Designing a minibinder against a DUF3846 protein

The surface we are covering is a largely hydrophobic face of a helix, bordered by charged side chains from that helix and from nearby strands and loops. It belongs to a DUF3846 domain-containing protein from Bacillaceae, and our binder is a helical miniprotein of 78 residues. Every structure and outcome here is computed, and none comes from a binding measurement.

The target sequence: MQKTMKKAGKGLSIEFNLDESKFKESIVDIPAEADYKTYNSIIGSQSIDIVEFNEQYDIVVDDEGLLVSRNPIIRVHTPYGTVDLAGKLLFLRRVDTDEGISSSGMNPGEVLELLFKLDSNIELIGVCNL

The starting binder: NDDDDWTAEDFAKFINETLIPFYEKQKDKFSEEIREELQDQLKELYEYADERIGGDLDDDEAIPMVMKFRNKLLDNKQ

The binder's first and third helices, with its N-terminal loop, lie against the target's Pro108, Leu112, Leu115 and Phe116. Around the edge, it forms salt bridges with the target's Lys7, Glu25, Arg93 and Asp119. Each step makes substitutions in the binder and is compared with the current lead, initially this starting design.

We begin with Asp2Ser, where the loop aspartate pairs with the target's Lys7. Predicted binding is essentially unchanged, so we keep the starting design. The serine finds no steady partner, and the binder's Asp4 also loses its bridge to Lys7, which suggests that these exposed charge pairs contribute little.

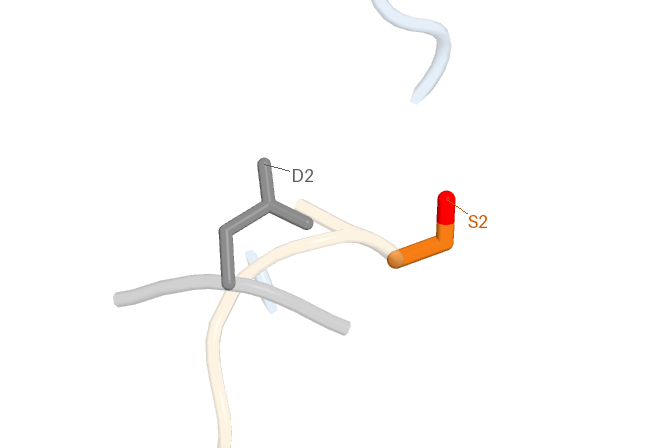
Asp2Ser, with the old binder overlaid on the new pose and no target residue near enough to draw; in close-ups, old side chains are gray, new ones orange and target residues blue. These views use one predicted model apiece and draw its polar contacts as dashes; a bond that most other predictions lack is treated as absent in the text.

Next comes Met67Leu/Arg70Lys, in the third helix. Both original residues touch the target's Leu115, and the arginine also meets Phe116 and bridges to Glu25 and Asp119. The variant ranks about level and is not kept. Leucine preserves the Leu115 contact, while lysine loses the Asp119 bridge but hydrogen-bonds to the Leu115 backbone, apparently an even trade.

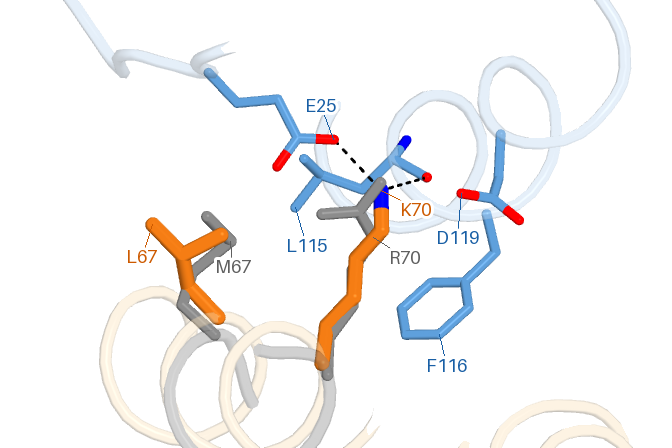
Arg70Lys and Met67Leu beside the target's Glu25, Leu115, Phe116 and Asp119.

Now consider Phe22Leu/Ile63Lys/Leu74Gly. These residues respectively rest against the target's Phe116, contact Pro108 and graze Asp119. Computed binding goes down sharply, and we discard the variant. It cannot be placed on the target reliably. A smaller side chain by Phe116, a charge by Pro108 and a flexible glycine in a helix could each contribute.

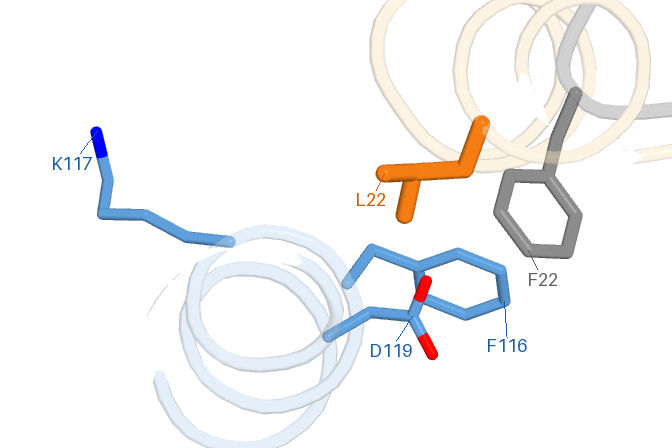
Phe22Leu, overlaid on the earlier pose, with the target's Phe116, Lys117 and Asp119.

Leu19Glu changes just one residue, a first-helix leucine lying against the target's Phe116. This is predicted to weaken binding greatly, and the leucine stays. No dependable complex emerges, probably because a carboxylate is costly to bury beside an aromatic ring.

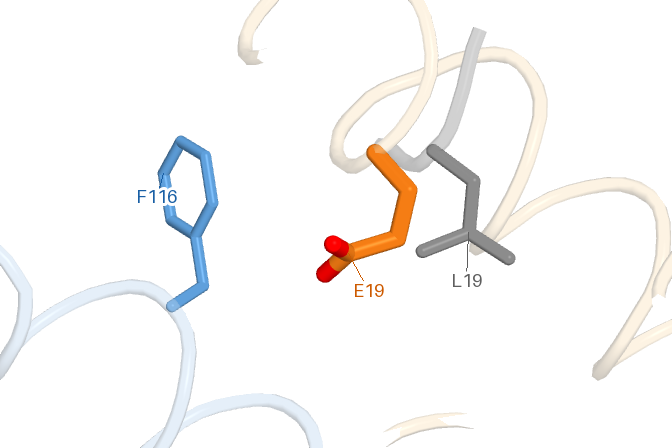
Leu19Glu next to the target's Phe116.

With Asp59His/Ile63Pro we alter residues that both touch the target's Pro108. The pair ranks lower and is dropped. Its position on the target is uncertain. Proline lacks the backbone NH that a helix needs, making it a natural suspect, though the histidine may share responsibility.

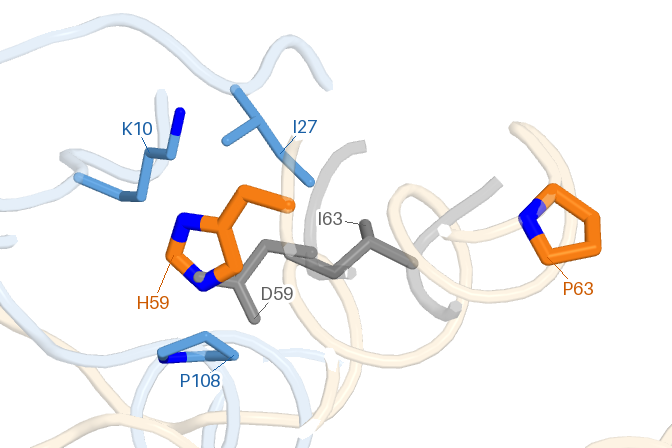
Ile63Pro and Asp59His, overlaid on the earlier pose, with the target's Lys10, Ile27 and Pro108.

Ile63Trp/Lys77Tyr puts aromatic rings in place of the isoleucine at the target's Pro108 and a loop lysine that only brushes Asp119. Predicted affinity falls steeply, so the current lead stands. There is no trustworthy pose to inspect, but tryptophan may be too bulky here, and tyrosine removes a positive charge near an acid.

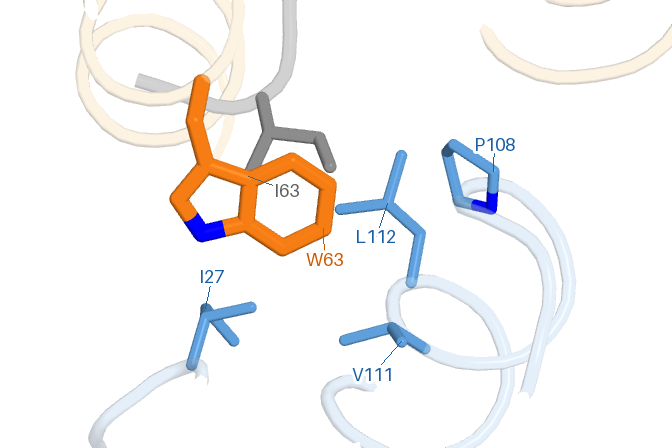
Ile63Trp among the target's Ile27, Pro108, Val111 and Leu112.

The following step is Asp4Arg/Leu19Asn/Arg70Val. Asp4 pairs with the target's Lys7 and Arg93, Leu19 touches Phe116, and Arg70 spans Glu25 and Asp119. Predicted binding is greatly reduced, and none of these goes forward. The binding arrangement is unresolved. Reversing a charge, making a hydrophobic contact polar and removing salt bridges are all plausible costs.

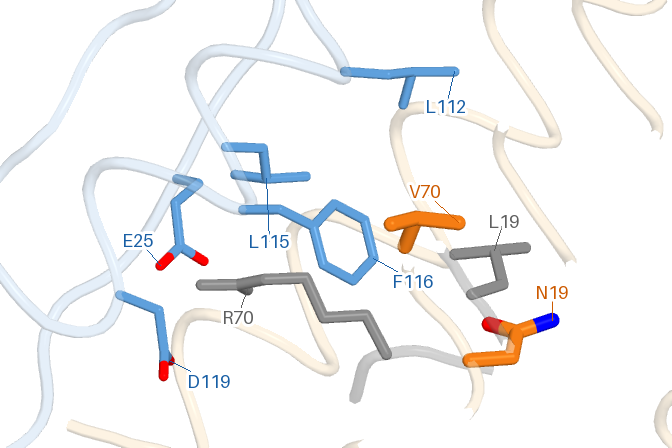
Arg70Val and Leu19Asn, overlaid on the earlier pose, with the target's Glu25, Leu112, Leu115, Phe116 and Asp119.

Take Trp6Val/Ile63Tyr/Arg70Ile. The tryptophan covers the target's Pro108, Gly109 and Leu112, the isoleucine adjoins Pro108, and the arginine holds the same acidic pair. Computed binding goes down, and we set the variant aside. Without a credible pose, we can only suggest that valine covers too little, tyrosine crowds its site, or the positive charge is missed.

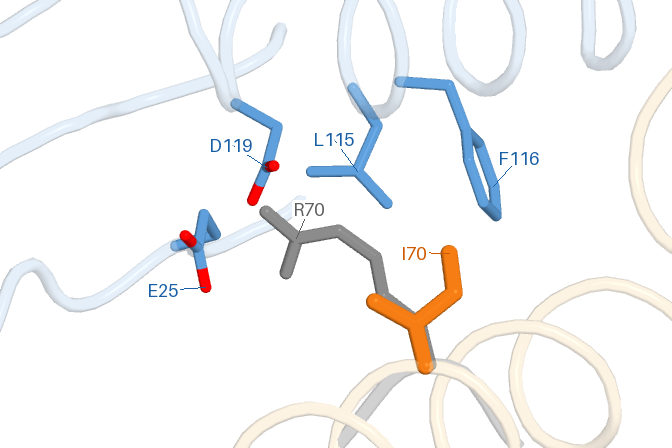
Arg70Ile, overlaid on the earlier pose, with the target's Glu25, Leu115, Phe116 and Asp119.

Arg70Met/Asp75Phe replaces that bridging arginine along with an aspartate at the fringe of the target's Lys22. This design ranks far lower and is also left behind. Its docking is unreliable. Methionine could mimic the arginine's greasy stem, but the target's Glu25 and Asp119 would probably be left without a partner.

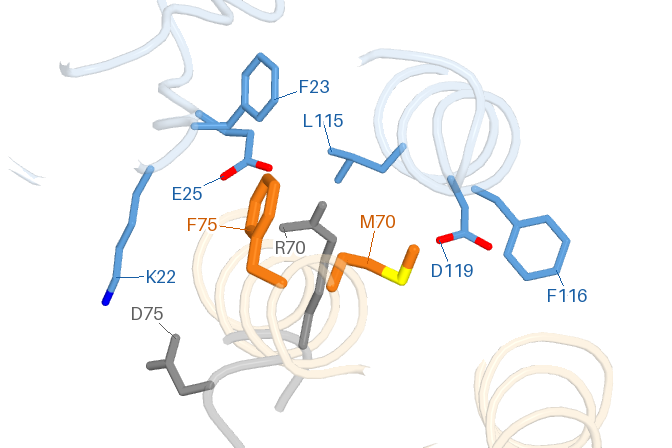
Arg70Met and Asp75Phe with the target's Lys22, Phe23, Glu25, Leu115, Phe116 and Asp119.

We return to the loop for Trp6Tyr, changing the ring over the target's Pro108, Gly109 and Leu112. Predicted affinity rises markedly, and this becomes the current lead. Tyrosine touches the same residues, so its own contacts do not explain the gain. Elsewhere, the binder's Phe11 reaches the target's Leu112, Ile63 reaches Val111, and Asp60 pairs with Lys10. Perhaps the smaller ring lets the binder settle more closely.

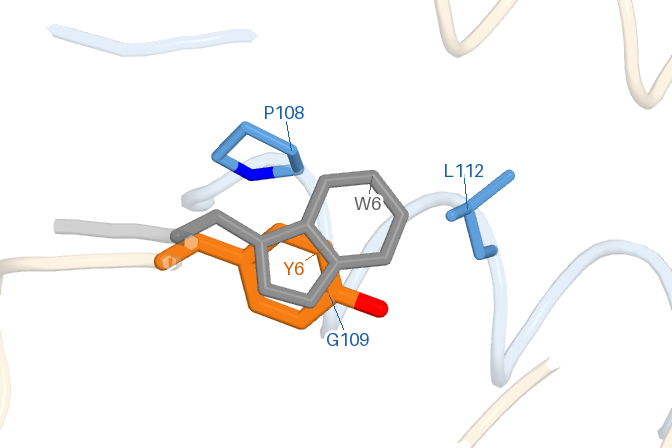
Trp6Tyr against the target's Pro108, Gly109 and Leu112.

On this background we try Leu19Val/Arg70Pro. Both old residues touch the target's Phe116, and the arginine, besides its salt bridges, now hydrogen-bonds to the Leu115 backbone. The pair is predicted to weaken binding severely and is rejected. No convincing complex forms in the model. Valine may fall short of Phe116, while proline removes the charge and probably distorts the helix.

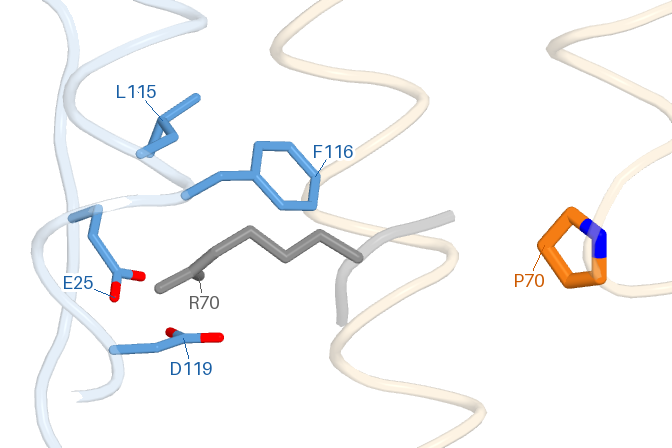
Arg70Pro, overlaid on the earlier pose, with the target's Glu25, Leu115, Phe116 and Asp119.

In Phe11His/Leu19Tyr/Asp75Glu, the outgoing residues contact the target's Leu112, Phe116 and Lys22, respectively, the last through a salt bridge. Computed binding drops a long way, leaving the current lead in place. The pose is again doubtful. Every replacement of Leu19 so far has accompanied a large loss, hinting that both size and hydrophobicity matter, although only glutamate was tested alone.

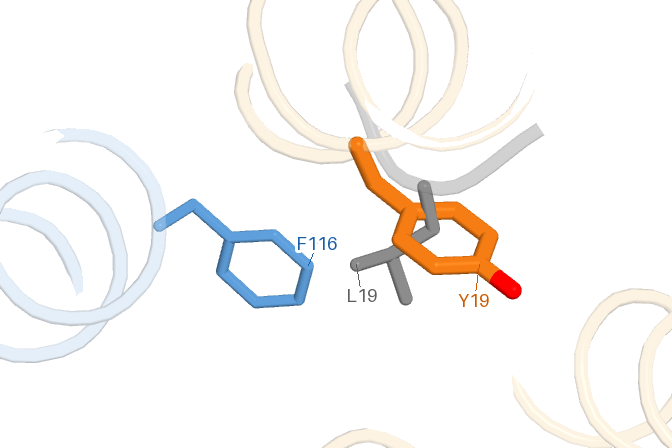
Leu19Tyr beside the target's Phe116.

Now comes Thr18Ile/Ile63Leu. The threonine touches the target's Phe116, and the isoleucine sits among Ile27, Pro108 and Val111. Predicted binding is improved, and we carry both forward. Ile18 offers Phe116 a fully nonpolar neighbor, while Leu63 exchanges the target's Val111 for Lys10 and Leu112. Better hydrophobic fit is a likely reason, but we cannot divide the credit.

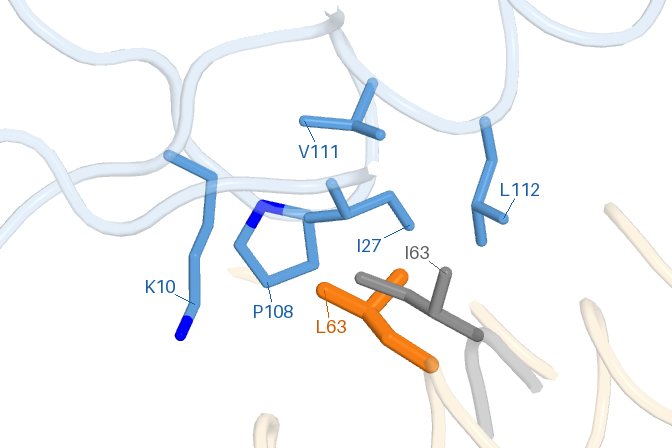
Ile63Leu with the target's Lys10, Ile27, Pro108, Val111 and Leu112.

Asp59Ala/Arg70Lys changes the aspartate against the target's Pro108 and the arginine between Glu25 and Asp119. The result ranks higher and takes over as the current lead. Alanine keeps the Pro108 contact, and lysine makes both salt bridges plus a hydrogen bond to the Leu115 backbone. Removing a charge beside proline and adding a good helix former may help, although neither substitution is isolated.

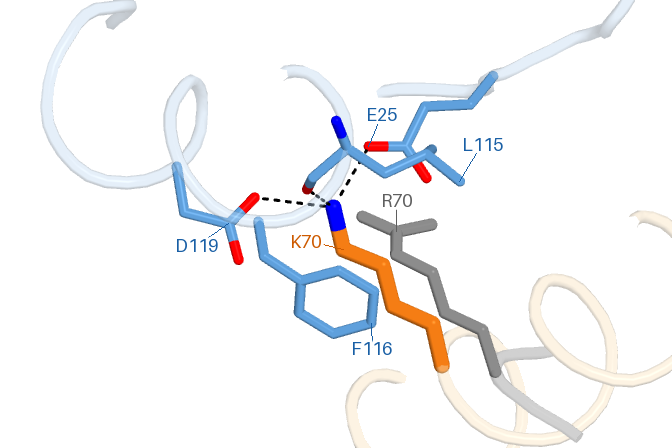
Arg70Lys with the target's Glu25, Leu115, Phe116 and Asp119.

Then we test Asp28Gly/Lys70Phe, replacing an aspartate that has no steady target contact and the lysine we just installed between the acids. Predicted affinity falls, so neither is adopted. Gly28 makes no lasting contact either. Phe70 lies against the target's Glu25, Leu115 and Phe116, but cannot make the lysine's salt bridges or hydrogen bond.

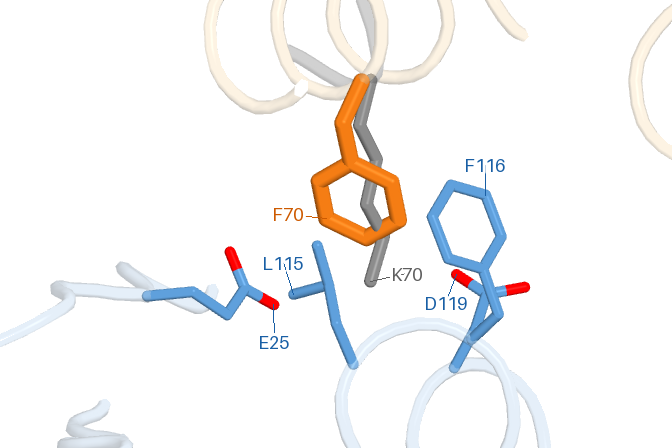
Lys70Phe, from the paired substitution, with the target's Glu25, Leu115, Phe116 and Asp119.

What about Lys70Phe alone, replacing the same partner of the target's Glu25 and Asp119? It too is predicted to weaken binding, and the lysine remains. The ring contacts the target's Leu115, Phe116 and Asp119, and the binder's Lys77 picks up a bridge to Asp119. Glu25 loses its partner, however, and the binder's Val66 loses touch with Phe116, which may explain the decline.

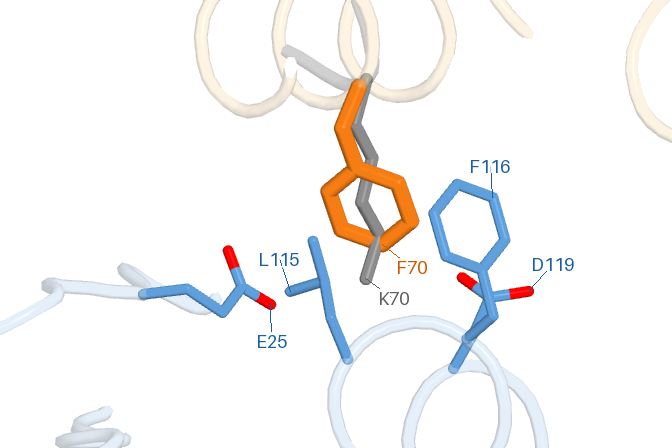
Lys70Phe alone, with the target's Glu25, Leu115, Phe116 and Asp119.

Glu47Asp/Leu74Lys changes residues of the second and third helices, neither in steady contact with the target. Computed binding holds about level, and the current lead is retained. Asp47 remains uninvolved, while Lys74 bridges to the target's Glu25 and hydrogen-bonds to the Phe23 backbone. These may add little because the binder's Lys70 already serves Glu25.

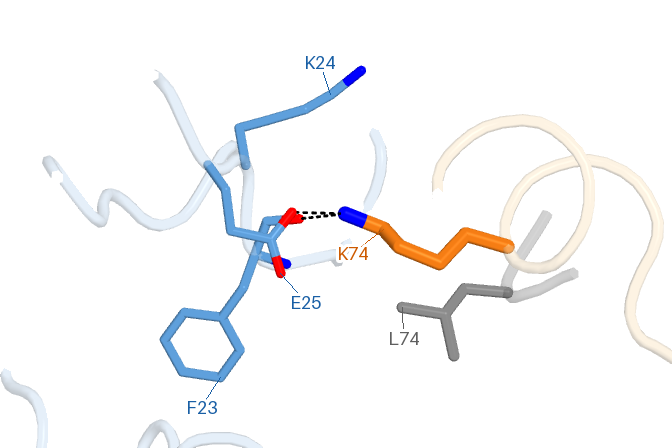
Leu74Lys near the target's Phe23, Lys24 and Glu25.

We move on to Lys70Phe/Leu74Lys/Lys77Arg. In the current lead, Lys70 holds the target's Glu25 and Asp119, while Leu74 and Lys77 have no steady partners. This combination is predicted to strengthen binding, and it becomes the current lead. Phe70 now lies against the target's Glu25, Leu115, Phe116 and Asp119. Lys74 engages Glu25 and the Phe23 backbone, and Arg77 bridges to Asp119. The likely lesson is that a ring pays off here once other residues take over the lysine's work with both acids.

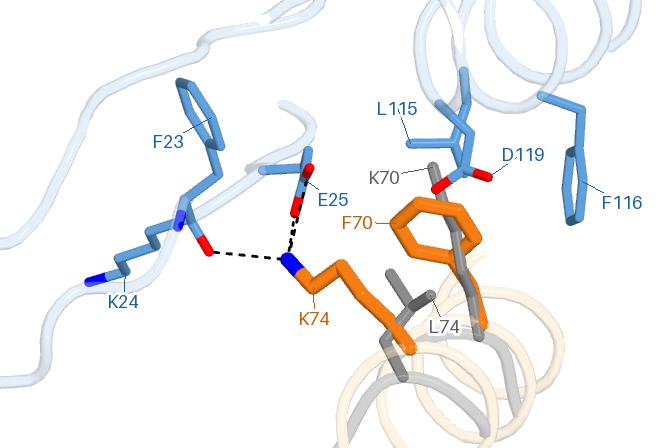
Lys70Phe and Leu74Lys with the target's Phe23, Lys24, Glu25, Leu115, Phe116 and Asp119.

Back near the N-terminus, Asp4Phe/Phe11Met replaces the partner of the target's Lys7 and Arg93, and a ring touching Leu112. Predicted binding is about unchanged, so the pair is not kept. Phe4 spreads over the target's Lys7 to Gly9 and Gly105 to Asn107, and the binder's Asp2 pairs with Lys7, but Met11 has no steady contact. Gains and losses may cancel.

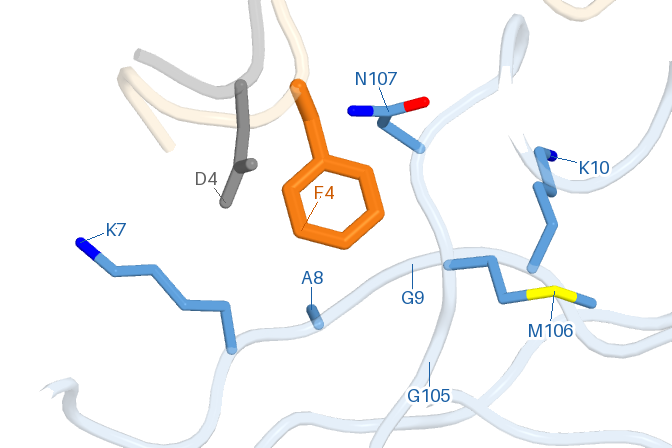
Asp4Phe with the target's Lys7, Ala8, Gly9, Lys10, Gly105, Met106 and Asn107.

The best design overall therefore carries Trp6Tyr/Thr18Ile/Asp59Ala/Ile63Leu/Arg70Phe/Leu74Lys/Lys77Arg. It ranks far higher than the start, and its interface is predicted with confidence.

Its sequence is: NDDDDYTAEDFAKFINEILIPFYEKQKDKFSEEIREELQDQLKELYEYADERIGGDLDADEALPMVMKFFNKLKDNRQ

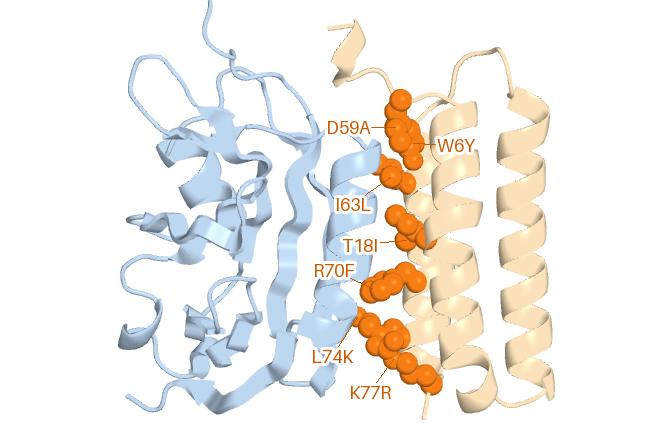
The whole final complex, with the target pale blue, the binder pale orange and side chains that differ from the start as orange spheres.

So what does this target want? The predictions favor hydrophobic cover for its Leu112, Leu115 and Phe116, supplied by the binder's Phe11, Phe14, Ile18, Leu19, Phe22, Val66 and Met67. Around the target's Pro108, they favor tyrosine over tryptophan at binder position 6, the clearest single gain, together with a small alanine at 59 and a medium aliphatic residue, leucine, at 63.

They also favor positive partners for the target's Glu25 and Asp119. Lysine or arginine at binder position 70 can serve both, but the highest-ranked arrangement puts phenylalanine there and moves the charges to Lys74 and Arg77. The binder's Asp60 and Asp75 add peripheral bridges to the target's Lys10 and Lys22, whose value was not isolated, while the bridges to Lys7 appear negotiable.

Finally, the predictions argue against an acid at binder position 19, and against removing the charge at 70 without supplying it nearby. Less certainly, since these came in combinations, they disfavor other replacements of Leu19, bulky or charged residues at 63, and proline within the third helix.